# Designing a minibinder for an HxlR-family regulator

The target is a transcriptional regulator of the HxlR family from Bacteroidota, or possibly one domain of it.

Target sequence: MANTYERKIPLLDCGHEYIRKVLYGRWKIILLIYIADGISRPGELARNIPQASRRVLDSQLGQLLKHELISKKVFEGAVQHVEYQLTDLGRSLMLVIRIMGKWGNDHIEQLRKTVK

The site is mostly helical and brings together two stretches far apart in the sequence, along with a little of the N-terminal loop. The binder is a helical protein of 91 residues.

Starting binder: SEERERAIRRVEEILSRLIPEEEKDEIIARLREFDDDFSANMAAALAEEVAREHRKTGEPEPSERMQRIIIDAFYNLLAILEMIRREREAQ

All structures and binding effects here are model predictions, so experiments might show something different. Mutations are always in the binder. Each variant is made from, and compared with, the best design so far, called the reference. The first reference is the starting binder, which the model cannot place reliably on the target.

## The binder's helices

Problem: What does I80W/M83L do in helix 4?

Solution: The variant ranks lower. It adds a bulky ring and trades flexible methionine for branched leucine, but its placement stays uncertain, so no contact explains the drop.

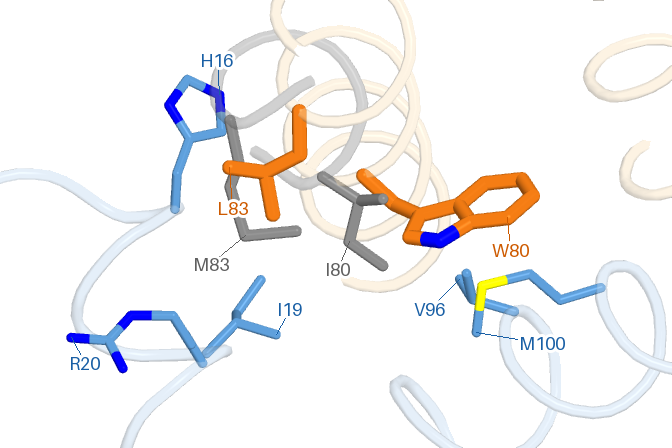
I80W/M83L near target H16, I19 and M100, with old side chains gray, new ones orange and target residues blue. Each close-up shows one of several predicted models, with close polar atoms joined by dashes; the discussion ignores those that don't recur across predictions.

Problem: How does F38L/E49H fare in helix 3?

Solution: Predicted binding is weaker. An aromatic ring and a negative charge go together, and without a dependable pose neither loss can be singled out.

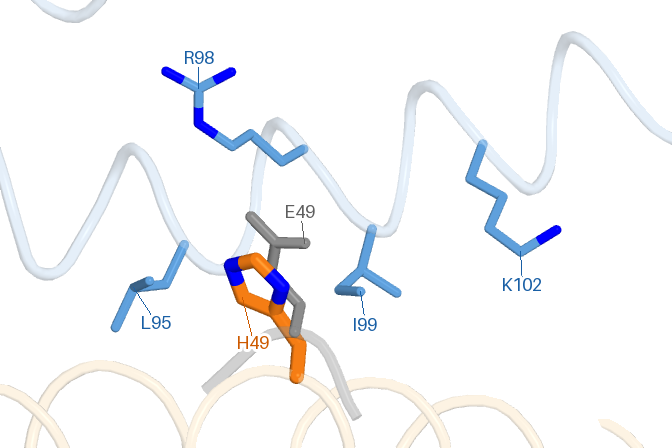
E49H with target L95, R98, I99 and K102.

Problem: What follows from L77R/M83R in helix 4?

Solution: The pair is predicted to diminish binding. Charged arginines are costly to bury where nonpolar side chains stood, though the unsettled pose leaves that explanation a guess.

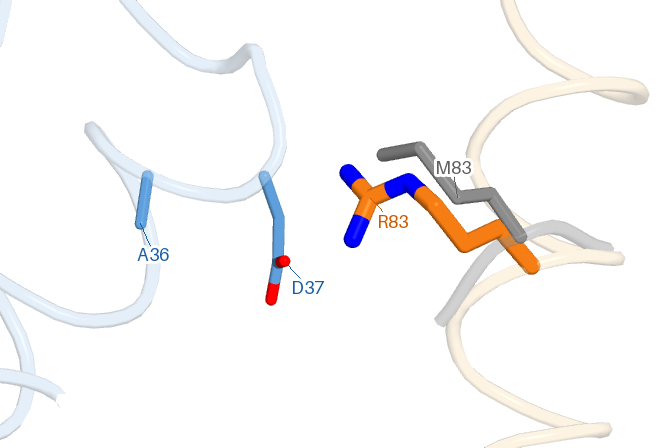
M83R with target A36 and D37, the old binder overlaid on the new pose.

Problem: What about R30Q/E87Q, in helices 2 and 4?

Solution: This variant ranks below the reference. Two opposite charges become neutral amides, and the binder still has no clear seat.

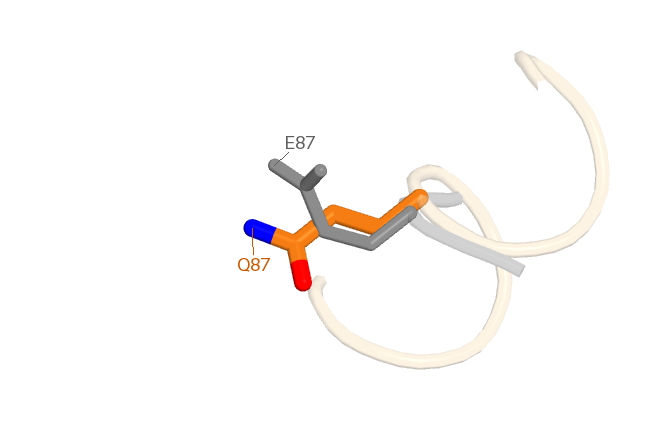
E87Q, the old binder overlaid on the new pose, with no target residue close enough to draw.

Problem: How does helix 3 respond to L46M/R52Q?

Solution: Predicted binding weakens. Position 46 stays nonpolar but gains flexibility, while 52 loses its charge. No trustworthy contacts separate these effects.

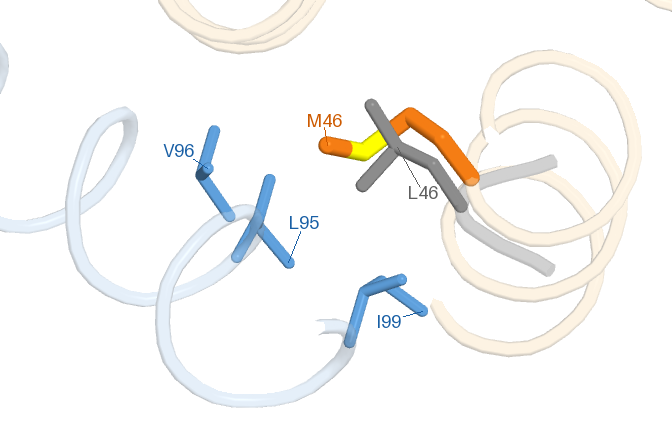
L46M with target L95, V96 and I99.

## Helix 4 and its neighbour, helix 3

Problem: What does A79T do in helix 4?

Solution: It ranks lower. Threonine is larger than alanine and less suited to a helix, which may matter, but the docking remains uncertain.

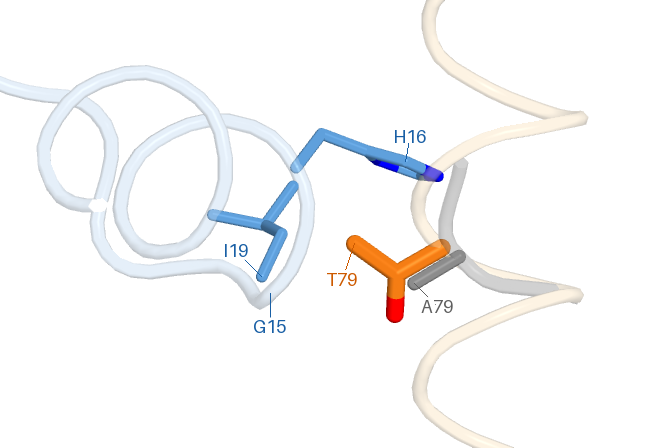
A79T with target G15, H16 and I19.

Problem: And F38L/A79S, across helices 3 and 4?

Solution: Binding is predicted to be weaker, again without a reliable pose. Both hydroxyl-bearing replacements for A79 have now lost ground, although serine's effect is mixed with that of F38L.

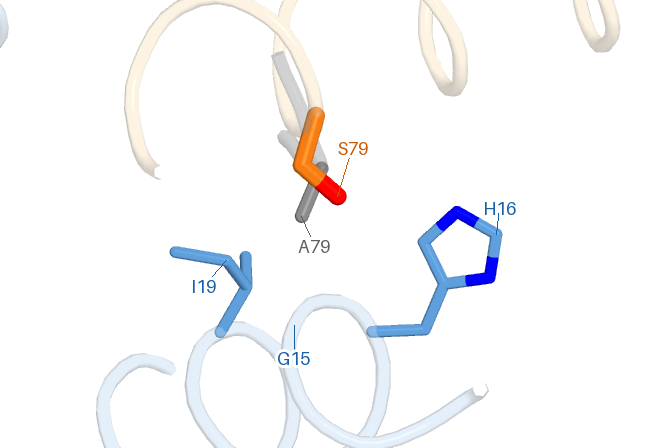
A79S with target G15, H16 and I19.

Problem: What happens with E49F alone in helix 3?

Solution: The mutation is predicted to diminish binding. Like histidine earlier, phenylalanine replaces an acid with a ring. The charge may be useful, but no credible interface yet shows why.

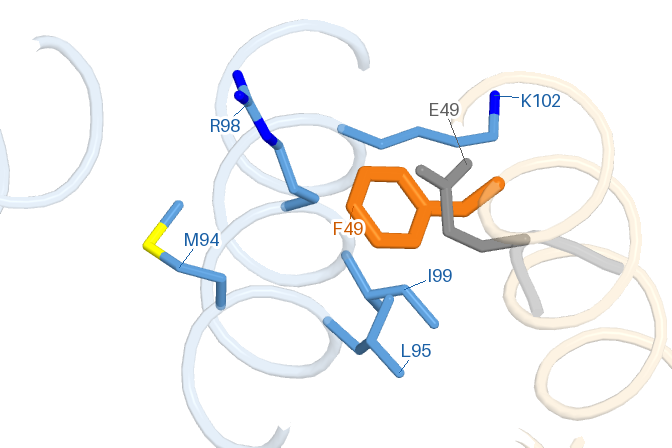
E49F with target L95, R98, I99 and K102.

Problem: Where does E53I/M66L, in helices 3 and 4, rank?

Solution: It ranks lower. Another acid gives way to a nonpolar side chain and a methionine becomes leucine, leaving the placement unresolved.

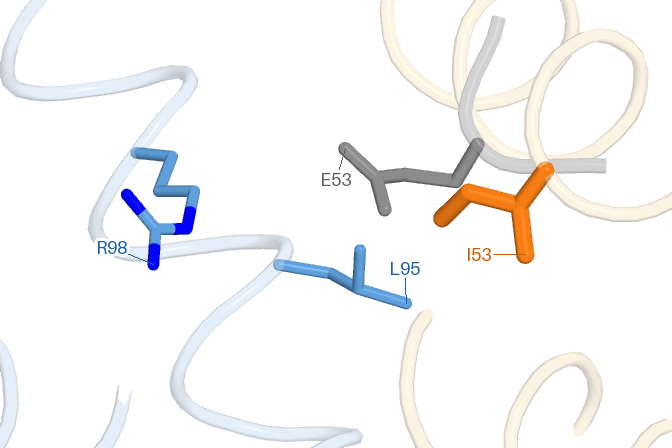
E53I with target L95 and R98.

Problem: What comes of I80L/M83H in helix 4?

Solution: Predicted binding is weaker. The branch point moves at 80 and a polar ring arrives at 83, with no firm contacts to account for the result.

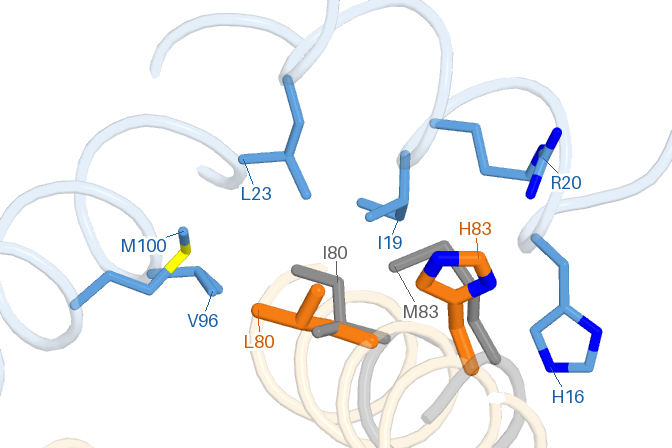
I80L/M83H with target H16, I19, R20 and M100.

Problem: How does I69S/D72N, earlier in helix 4, compare?

Solution: The reference ranks higher. The variant gives up nonpolar bulk and a negative charge, and its pose is too doubtful to say which matters.

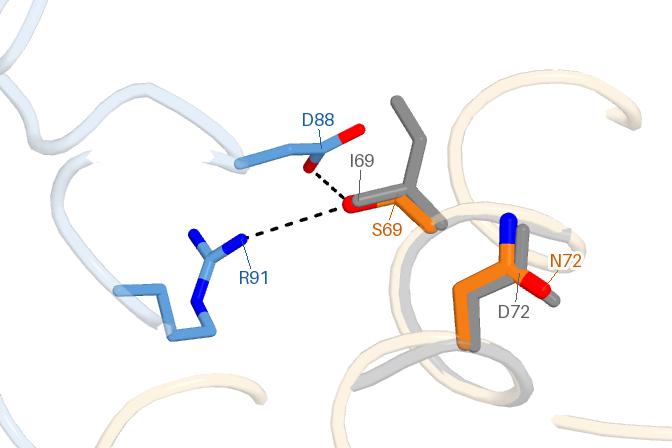
I69S/D72N with target D88 and R91, the old binder overlaid on the new pose.

Problem: What is the effect of L46E in helix 3?

Solution: It is predicted to diminish binding. Glutamate would make a poor substitute for leucine in a buried spot, but this complex is also too uncertain to interpret.

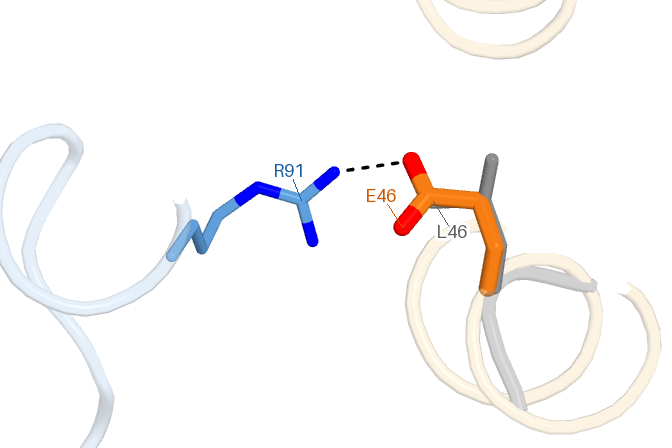
L46E with target R91, the old binder overlaid on the new pose.

Problem: What is the effect of N76I in helix 4?

Solution: Predicted binding is far stronger, and this variant becomes the reference. The binder now takes a definite position, with I76 against target S92, L93 and V96. Asparagine's amide needs hydrogen-bond partners, which leucine and valine side chains cannot offer. Isoleucine probably succeeds because it covers that largely nonpolar patch without burying an unsatisfied polar group.

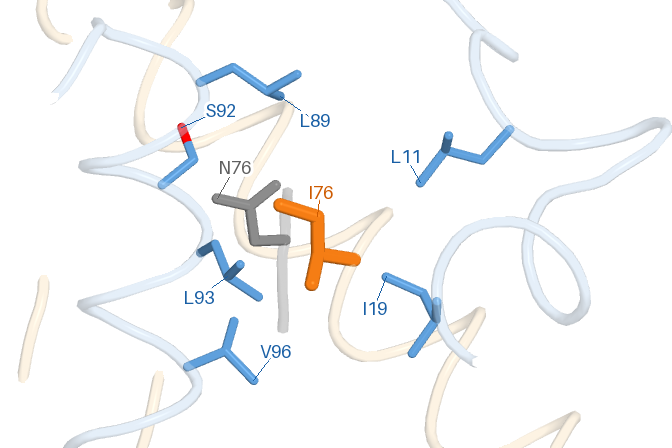
N76I with target S92, L93 and V96.

Problem: What does A45L/I80V do across helices 3 and 4?

Solution: The pair is predicted to boost binding and is carried forward. L45 meets target I99 as alanine did, with more nonpolar surface to offer. V80 only grazes target I19 and M100, where isoleucine rested firmly. Elsewhere, binder Y75 gains contact with target L12, and binder M83 with target H16. The smaller valine may let helix 4 settle differently, but neither mutation is tested alone.

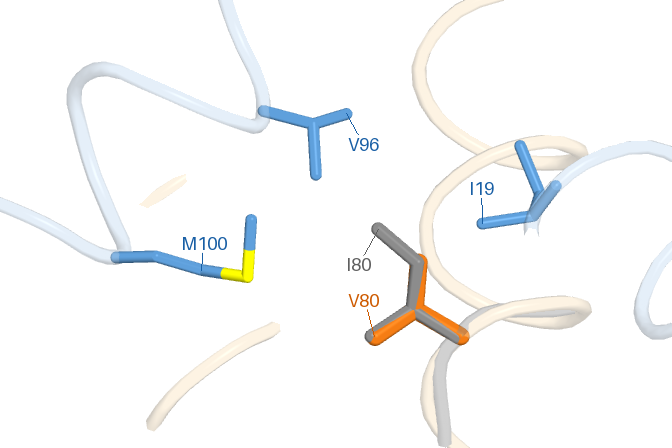
I80V with target I19, V96 and M100.

## The middle and edges of the interface

Problem: How does L46V fare in helix 3?

Solution: Predicted binding is far weaker. L46 lies against target L95, V96 and I99, and with valine the whole binder loses its reliable placement. Valine is shorter and less comfortable in a helix, so it probably cannot fill the same space. Together with the methionine and glutamate variants, this suggests that leucine's shape matters as well as its nonpolar character.

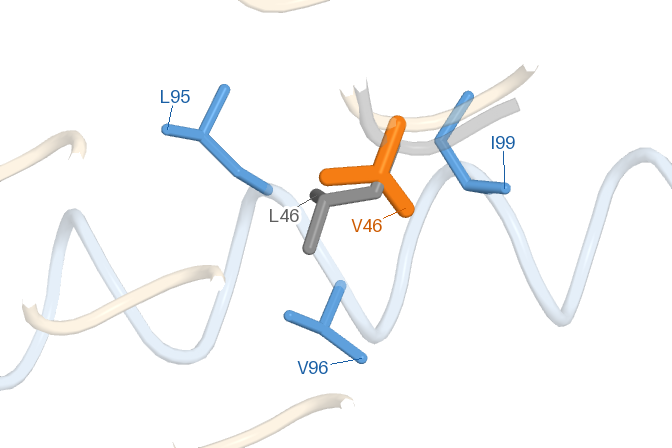
L46V with target L95, V96 and I99.

Problem: What about the charge reversals R30E/E64R, in helices 2 and 4?

Solution: The variant ranks lower. R30 leans on target L12, whereas E30 holds no lasting contact, and binder E53 also slips off target L95. Position 64 has no stable partner on the target either way. Arginine's reach may be what is missed, which would also fit the earlier R30Q, though both come paired with another mutation.

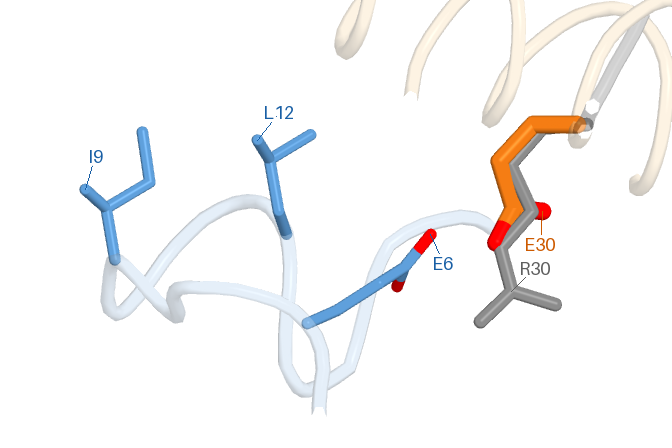
R30E with target E6, I9 and L12.

Problem: What does E53W do in helix 3?

Solution: Predicted binding weakens. E53 touches target L95 and forms a salt bridge with target R98, and tryptophan keeps only the first contact. Binder V50 gains target L95, but binder L46 loses target V96 and binder Y75 loses target L12. Added bulk seems not to repay the lost charge pair, a reading consistent with the earlier variant carrying E53I.

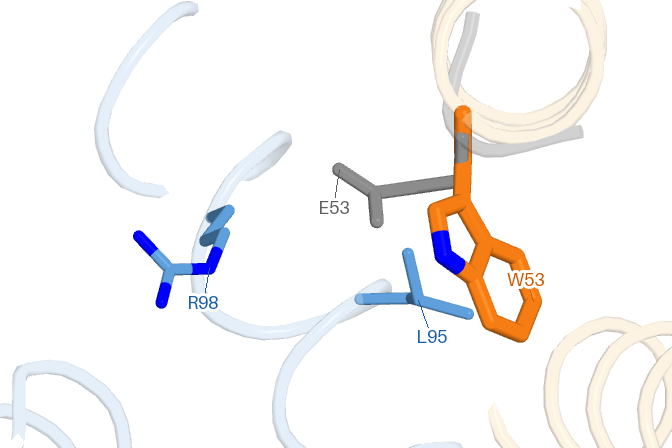
E53W with target L95 and R98.

Problem: What follows from E23A/E26R in helix 2?

Solution: The variant ranks higher and becomes the reference. E23 and E26 only brush target Y5 and I9, respectively, and neither replacement keeps a persistent contact. Elsewhere, binder V80 now sits firmly against target M100. Removing two acids and adding an arginine may improve the charge balance or shift the helices, but the local contacts do not explain the gain.

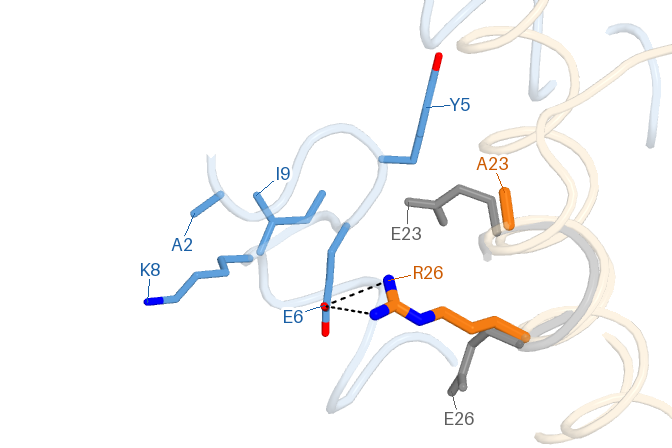
E23A/E26R with target Y5, E6, K8 and I9.

## What this target wants from a binder

The best design overall carries E23A/E26R/A45L/N76I/I80V. Its predicted binding is far stronger than the starting binder's, and its interface is modelled with confidence.

Final binder: SEERERAIRRVEEILSRLIPEEAKDRIIARLREFDDDFSANMAALLAEEVAREHRKTGEPEPSERMQRIIIDAFYILLAVLEMIRREREAQ

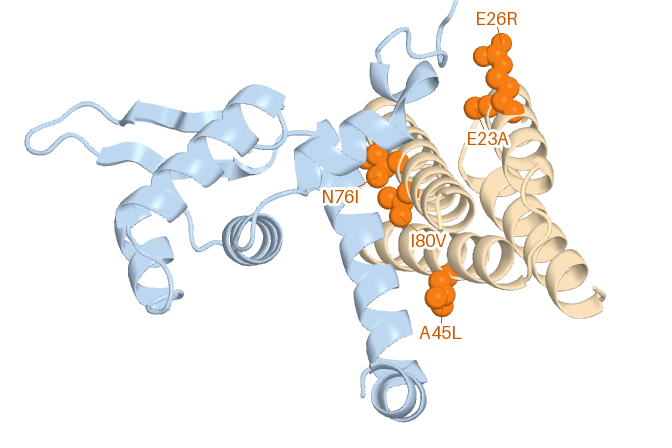
The final complex, with the target pale blue, the binder pale orange and side chains that differ from the start as orange spheres.

The predictions favor a nonpolar centre supplied by binder helices 3 and 4. The clearest preferences are isoleucine at 76, against target S92, L93 and V96, and leucine at 46, against target L95, V96 and I99. Binder F38, M42 and L45 extend this surface over target I99, M100 and W103. Along helix 4, binder I69, A73 and L77 cover the target's helix from D88 to V96, while V80 meets target I19 and M100. Binder A79 faces target G15, where a small side chain appears to suit, and binder Y75 and M83 reach target L12 and H16.

Around that centre, the predictions favor complementary charges. Binder E49 and E53 pair with target R98, binder R65 with target D88, and binder E87 with target R20, while binder R86 hydrogen-bonds to target H16. Several of these positions are never varied alone, so their roles rest mainly on the modelled structure.

The predictions argue against returning to asparagine at 76, shortening or charging 46, putting threonine at 79, and trading the acids at 49 or 53 for nonpolar bulk.